# Minibinder design against bacterial shikimate kinase

The target is bacterial shikimate kinase.

Target sequence: MLVVLVGMMGAGKTTVGREYAKRHQMRFVDCDHEIEARTGVKVPTIFEIEGEAGFRRRESQLLDELTHETGLVLATGGGVVLDPANRAVLAARGIVVYLNVPTQVLWERTRNDRNRPLLQVSNPRERIESLYRERDPLYREVADIIVDGGRGNPGGMVRQVEKAIQNFHKKTCEH

Starting binder sequence: DEEEELIEFLYRSVEYFKRKIIKAAKIKEKNGMMKEEDKEQVIENVEQLAKNAKRYIEELEKKIKSQ

Modelled complex:
């Protein structure tokens, strides 16, 4: 089984993905952290040196590689859905779970995070809202499952994700 | 019991792959990566393949019940 988590920065993809993988004896990979591990530099440095386009090329290559695996939970970057080729890959491969979290909560979780280049602007909260409006339809397009989160701890969504995946399997048995 | 679980797994797998293939084709067509005619052909082919696979699973289920 391949499980892929999509959603905005601050949605809890890494926390939820790591805990889900642990509970189900699956491997866990965070795409952004894996890119950093392979390049030896942090994401902001990749943006600085190669631009957003360079980061997106690395992101797409890694996505294509990892989505051939089974027994994996994959946490994707918030912008992975911008490339329609990536959306086609996500649609064809794995169970895609959209962690949908209110923009107020996303801002509260990310306001002190200097490692997110797209939020290093004069009005980060407005940026989050703008990015959400752009990306929410794209997450919904690729998602097999949508999990609506709230103000609670991101780890609390793990059981929601487990139940939703169980229900997804049951629904596909009905013919 | 193990045989019933296998049958359910086979039905789930057929529906799962059919839905994923159709969704990917729709996304490709919407974004200019596939012609509308090719998308329609993919959908028709996978629908037929899924129907055939379900018929085979049904025959297998009947054989199990007639033991």
């Amino acid at each position: 089984m391949l499980v892929v988590l999509v959603g905005m920065m601050g949605a809890g993809k890494t926390t939820v993905g790591r805990e889900y993988a642990k509970r189900h004896q699956m491997r866990f990979v965070d795409c952004d952290h894996e890119i950093e591990a392979r390049t030896g530099v942090k994401v902001p440095t990749i943006f600085e040196i190669e631009g957003e386009a360079g980061f997106r090329r690395r992101e797409s290559q890694l996505l294509d590689e990892l989505t051939h695996e089974t027994g994996l939970v994959l946490a994707t970057g918030g912008g992975v859905v911008l490339d329609p080729a990536n959306r086609a890959v996500l649609a064809a491969r794995g169970i895609v779970v959209y962690l949908n979290v209110p923009t107020q909560v996303l801002w509260e979780r990310t306001r002190n995070d200097r490692n997110r280049p797209l939020l290093q602007v004069s009005n980060p909260r407005e940026r989050i809202e703008s990015l959400y409006r752009e990306r929410d339809p794209l997450y919904r397009e690729v998602a097999d499952i949508i999990v609506d989160g709230g103000r609670g701890n991101p780890g609390g969504m793990v059981r929601q994700v487990e139940k939703a995946i169980q229900n997804f399997h049951k629904k596909t048995c009905e013919h | 019991d193990e045989e019933e679980e296998l049958i359910e797994f086979l039905y789930r797998s057929v529906e799962y792959f059919k839905r994923k293939i159709i969704k990917a084709a729709k996304i490709k067509e919407k974004n200019g990566m596939m012609k509308e005619e090719d998308k329609e052909q993919v959908i028709e082919n996978v629908e037929q393949l899924a129907k055939n696979a379900k018929r085979y699973i049904e025959e297998l289920e009947k054989k199990i019940k007639s033991q």

All structures and outcomes here are computed predictions, and none has been tested by experiment.

Design 1. In the starting binder, R to Y at position 19 is predicted to improve binding. The arginine, on the binder's first helix, only grazes target T172. The tyrosine lies against target F168 and D144 and hydrogen bonds to the aspartate. It probably suits this spot because its ring can cover a nonpolar surface while its hydroxyl meets a polar partner. Nearby, binder K23 gains a hydrogen bond to the backbone of target V142. This design becomes the incumbent, the best so far and the base for further substitutions.

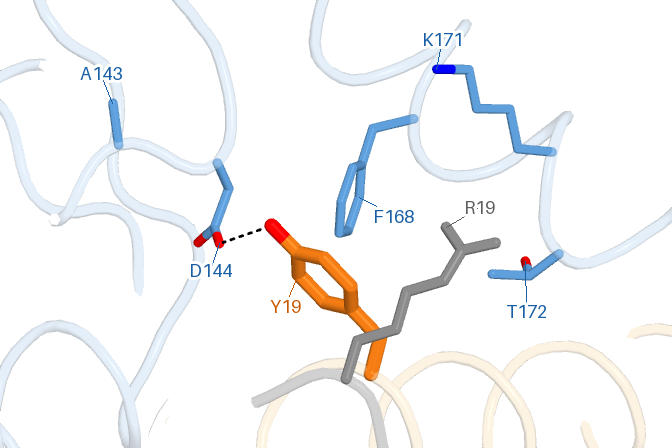
R to Y at position 19 near target D144, F168 and T172, with the old side chain gray, the new one orange and target residues blue. Throughout, dashed lines are the polar contacts of just the one model drawn; the description keeps to bonds found in a majority of the models.

Design 2. The variant with E to L at position 15 and A to G at position 24 performs far worse than the incumbent in the prediction. In the incumbent, binder E15 rests on target T172, and binder A24 fits against target A91 and A92. The variant cannot be placed reliably on the target, so its contacts are unknown. Glycine removes a methyl group and tends to destabilize helices, which could explain the loss, but the two substitutions are not separated here. Neither is kept.

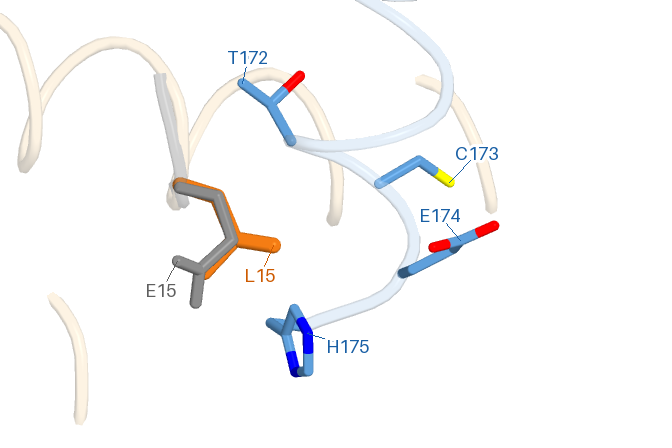
E to L at position 15, with target T172, C173, E174 and H175.

Design 3. With K to Y at position 28 installed, the design is expected to be an inferior binder. Both side chains touch target A88 from late in the first helix, so the ring finds no new partner, and binder M33 loses contact with target A85. A rigid ring may fit here less easily than a flexible lysine, though the contacts give little explanation. The binder keeps K28.

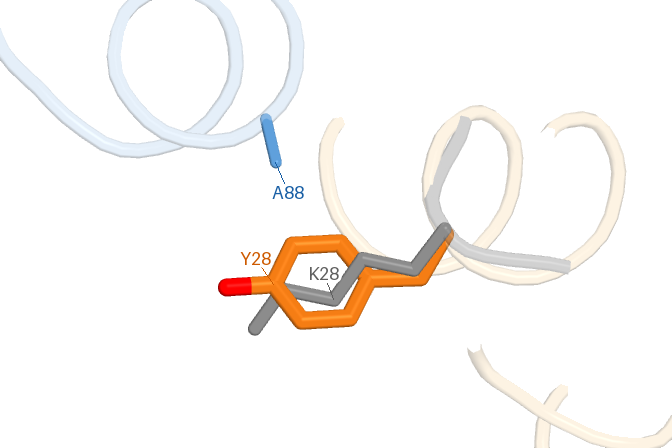
K to Y at position 28, beside target A88.

Design 4. Introduced together, Y to F at position 16 and I to L at position 27 improve predicted binding. Without its hydroxyl, binder residue 16 gives up a hydrogen bond to the backbone of target G94 and sits against G94 and I95 as well as F168. Binder residue 27 still touches target R87 and E141 but leaves A91. A wholly nonpolar ring may suit the surface around target I95 and F168, although neither substitution can be credited alone. Both are carried into the new incumbent.

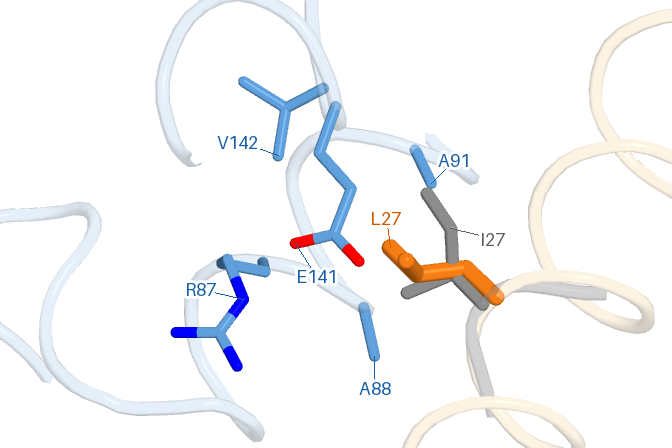
I to L at position 27, with target R87, A91 and E141.

Design 5. Against the target, the variant with K to M at position 20 is predicted to perform far worse than the incumbent. Binder K20, in the middle of the contacting stretch of helix, hydrogen bonds to the backbone of target L90, A91 and G94 and forms a salt bridge with D144. Backbone carbonyls exposed where a helix ends make a natural site for an ammonium group. Methionine has a similar shape but no charge or hydrogen bond donor, which is probably why no dependable bound arrangement emerges. The lysine stays.

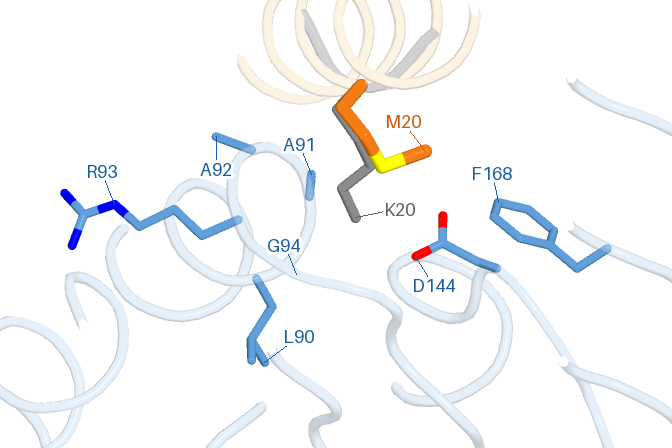
K to M at position 20, with the variant overlaid on the earlier design's pose near target L90, A91, G94 and D144.

Design 6. With F to N at position 16, the design is modelled as a greatly inferior binder. The phenylalanine covers target G94, I95 and F168, whereas the asparagine variant has no clear placement on the target. A short polar amide is unlikely to replace the broad nonpolar face of a ring, so this patch appears to need hydrophobic cover. Binder F16 is retained.

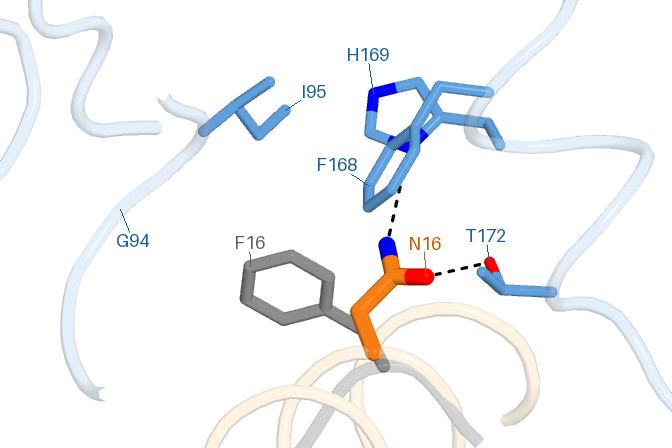
F to N at position 16, with target G94, I95 and F168.

Design 7. Introducing E to Q at position 15 has no appreciable effect on predicted binding. Glutamine leans on target T172 just as glutamate does. The two are nearly the same size, which suggests that the negative charge matters little here. The incumbent is unchanged.

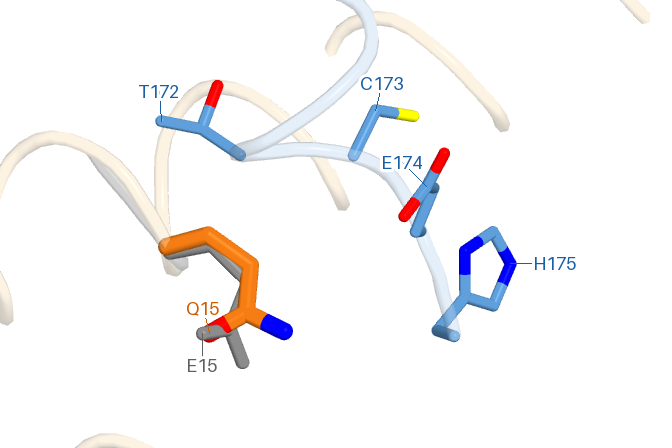
E to Q at position 15, alongside target T172 through H175.

Design 8. The variant with L to V at position 27 is computed to bind better than the incumbent. Valine keeps the leucine's contacts with target R87 and E141 and regains the one with A91. Binder N31 adds a hydrogen bond to target E141 and binder M33 reaches target A88, while binder K23 loses its bond to the backbone of target V142. The smaller side chain may let the end of the helix and the following loop settle closer to the target. This design becomes the incumbent.

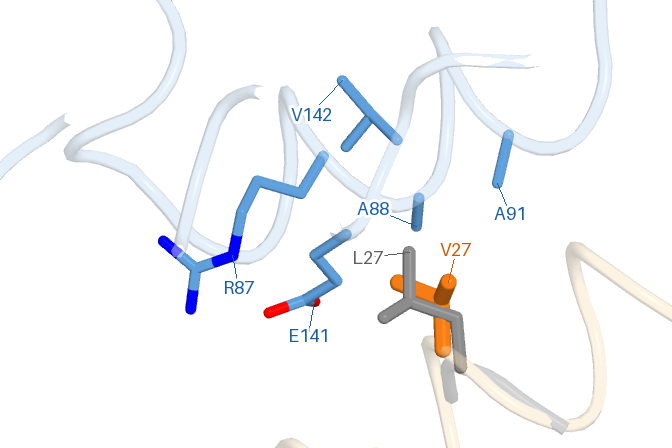
L to V at position 27, with target R87, A88, A91 and E141.

Design 9. With E to G at position 15 installed, the design is expected to be an equivalent binder. Glycine hardly reaches target T172, on which the glutamate rests. Binder K54 picks up contact with target H175, and binder K23 loses contact with target A91. The side chain at position 15 seems dispensable, which points toward position 24 as the cause of the loss in design 2, though harm from leucine at 15 is not excluded. The substitution is not adopted.

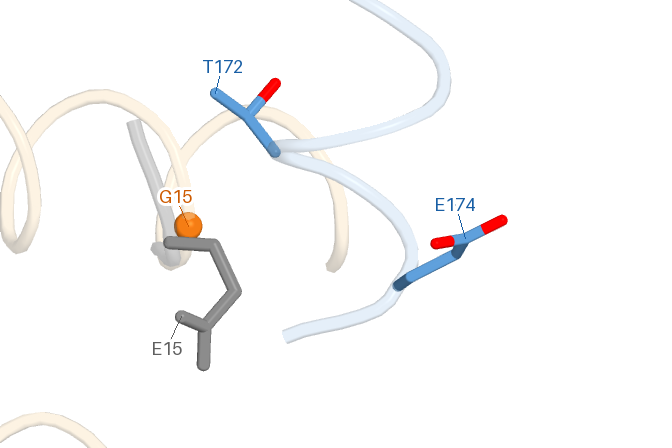
E to G at position 15, near target T172 and E174.

Design 10. In this binder, K to T at position 23 is predicted to impair binding. The lysine runs along target A91 and V142, hydrogen bonds to the backbone of A143 and forms a salt bridge with D144. Threonine touches only A91, and binder K20 also loses its packing against target D144. The position appears to need the reach and positive charge that threonine lacks, and the binder keeps K23.

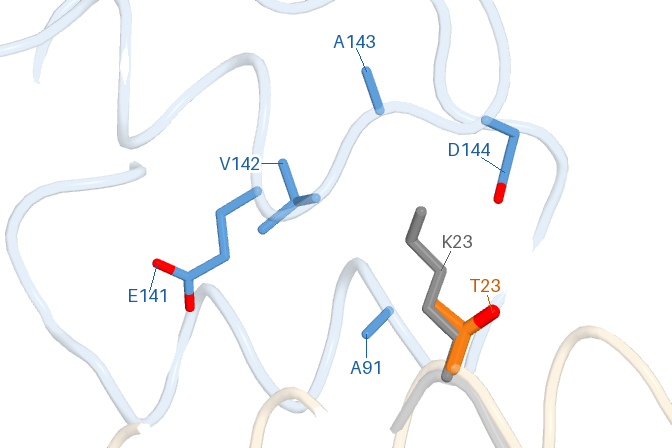
K to T at position 23, with target A91, V142, A143 and D144.

Design 11. The variant with K to R at position 20 performs far worse than the incumbent in the prediction. Arginine lies against target A92 and G94 but makes neither the lysine's backbone hydrogen bonds nor its salt bridge to D144. Binder K23 recovers a bond to the backbone of target V142, which does not compensate. Together with the methionine result, this suggests that the site needs both charge and shape: a compact ammonium group fits where a broad, flat guanidinium does not. The lysine again stays.

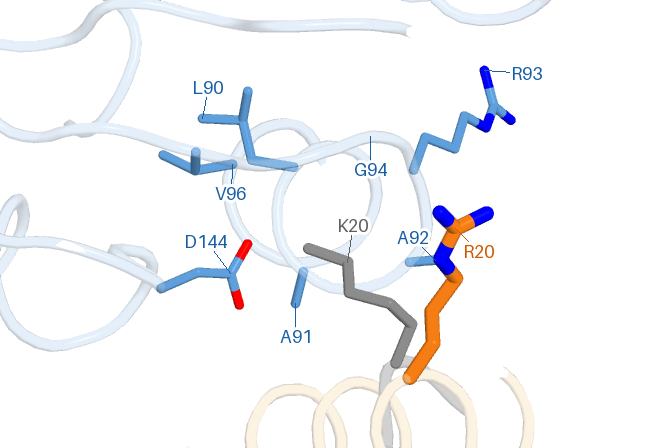
K to R at position 20, with target L90, A91, A92, G94 and D144.

Design 12. With R to Q at position 12, the design is modelled as an equivalent binder. Both side chains lie against target H169 and C173, near the end of the target chain. This contact apparently does not depend on a positive charge. The incumbent keeps its arginine.

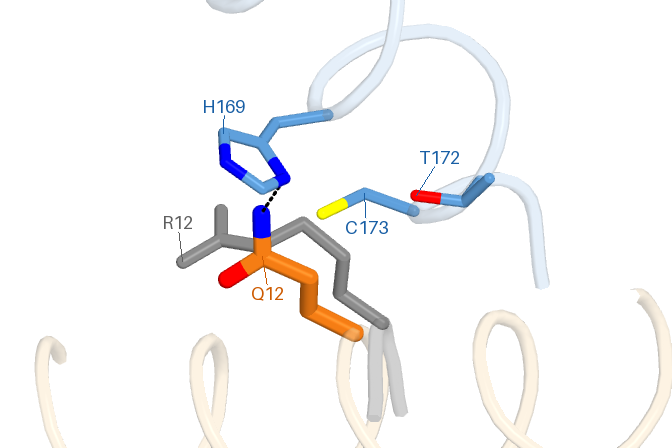
R to Q at position 12, with target H169, T172 and C173.

Design 13. Introduced together, R to Q at position 12 and K to R at position 54 leave predicted binding about the same. Here the glutamine keeps contact with target C173 but not H169. On the binder's second helix, R54 just brushes target H175, where the lysine has no lasting contact. Binder Y11 also parts from target H175, and binder K23 from target A91, so these contacts seem to contribute little. Neither substitution is carried forward.

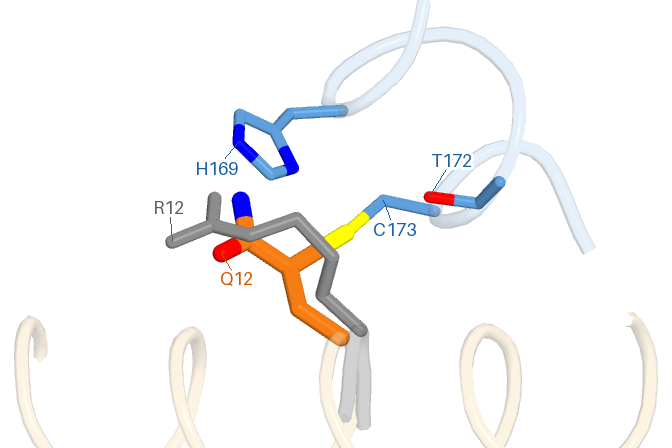
R to Q at position 12 in the double variant, near target H169, T172 and C173.

Design 14. The variant with only K to R at position 54 is predicted to perform on par with the incumbent. Neither side chain holds a steady contact with the target. The same exchange is very costly at position 20, so whether a substitution is conservative depends on its surroundings. The incumbent stands.

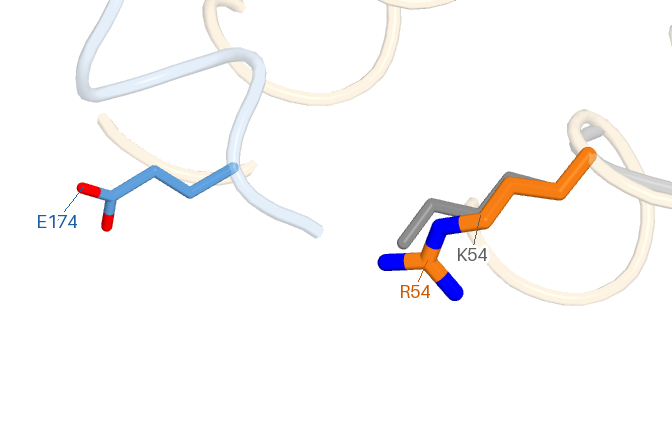
K to R at position 54, with target E174.

Design 15. With N to D at position 45 installed, the design is expected to bind about as well as the incumbent. This second-helix position makes no consistent contact with the target as either amide or acid. Binder M33 loses its contact with target A85 at no evident cost, so that loss alone is unlikely to explain design 3. The asparagine is retained.

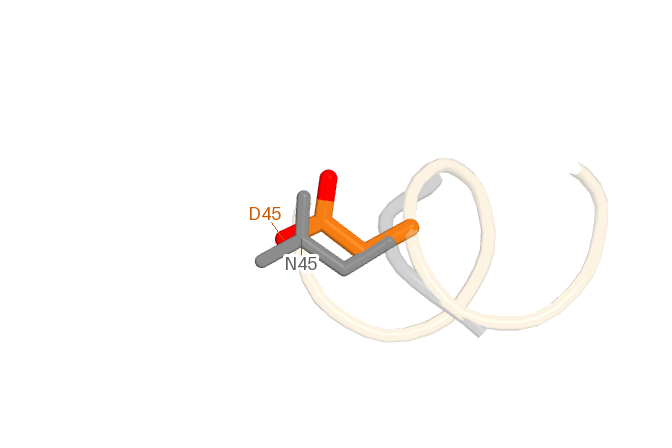
N to D at position 45, with no target residue near enough to be drawn.

Design 16. Introducing Y to Q at position 11 has essentially no effect on computed binding. The tyrosine rests on H175, the target's last residue, while glutamine finds no stable partner, and binder R12 loses contact with target H169. Chain ends are often mobile, which may be why packing here is worth little. The incumbent is unchanged.

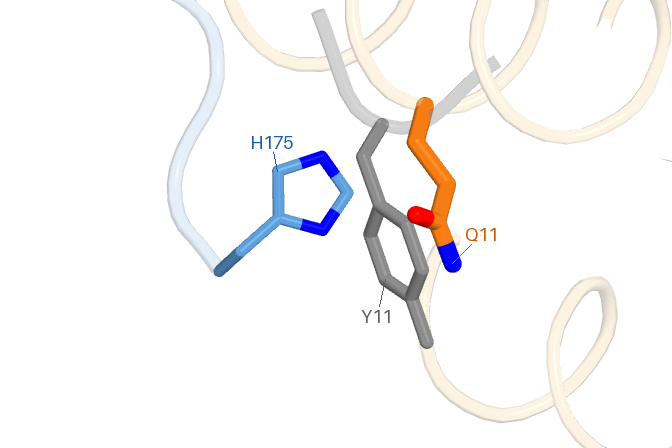
Y to Q at position 11, with target H175.

Design 17. The variant with R to E at position 12 and K to A at position 28 is predicted to perform worse than the incumbent. Glutamate keeps the arginine's contacts with target H169 and C173 and adds a hydrogen bond to H169, while alanine loses the lysine's contact with target A88. The cost may come from that lost packing, or from removing positive charge from a helix that faces target E141 and D144. Neither substitution is tested alone, and neither is kept.

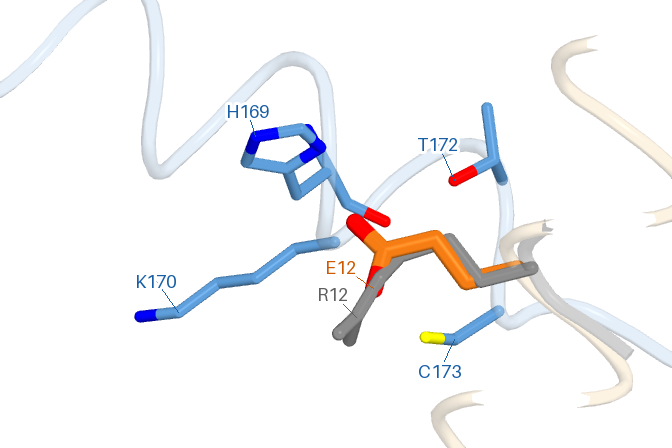
R to E at position 12, with target H169, K170, T172 and C173.

Design 18. With Y to F at position 11, the design is expected to be an equivalent binder. Phenylalanine does not maintain the tyrosine's contact with target H175. As with glutamine, the loss makes little difference, consistent with a position on the rim of the interface. The tyrosine stays.

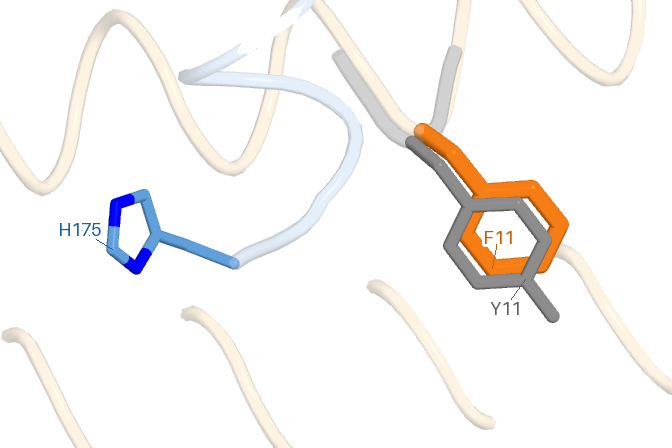
Y to F at position 11, with target H175.

The best design overall is design 8, which is predicted to bind far better than the starting binder and has a confidently modelled interface. It carries Y to F at position 16, R to Y at position 19 and I to V at position 27, the last by way of leucine.

Final binder sequence: DEEEELIEFLYRSVEFFKYKIIKAAKVKEKNGMMKEEDKEQVIENVEQLAKNAKRYIEELEKKIKSQ

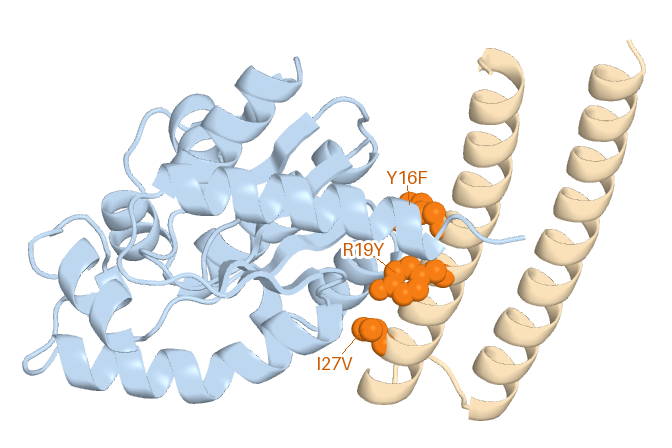
The whole final complex, with the target pale blue, the binder pale orange and the side chains that differ from the start as orange spheres.

The predictions favor a binder that lays one helix across the target surface around A91, G94, D144 and F168, with binder positions 16, 19, 20 and 23 carrying the interface. Position 20 calls for lysine, which bonds to the backbone at the end of a target helix and pairs with target D144. Lysine at 23 reaches the same aspartate. Phenylalanine at 16 covers target I95 and F168, and tyrosine at 19 combines ring packing with a hydrogen bond to target D144. At 27, compact valine is favored over leucine, and beyond it binder K30, N31 and M33 engage target E141 and the helix containing P84 to A88.

Binder positions 11, 12, 15, 45 and 54 tolerate the single substitutions tried but gain nothing from them. The predictions argue against methionine or even arginine at 20, a small polar residue at 16, a short uncharged one at 23 and a bulky ring at 28. Less certainly, because the evidence comes from paired substitutions, they favor alanine over glycine at 24 and lysine over alanine at 28.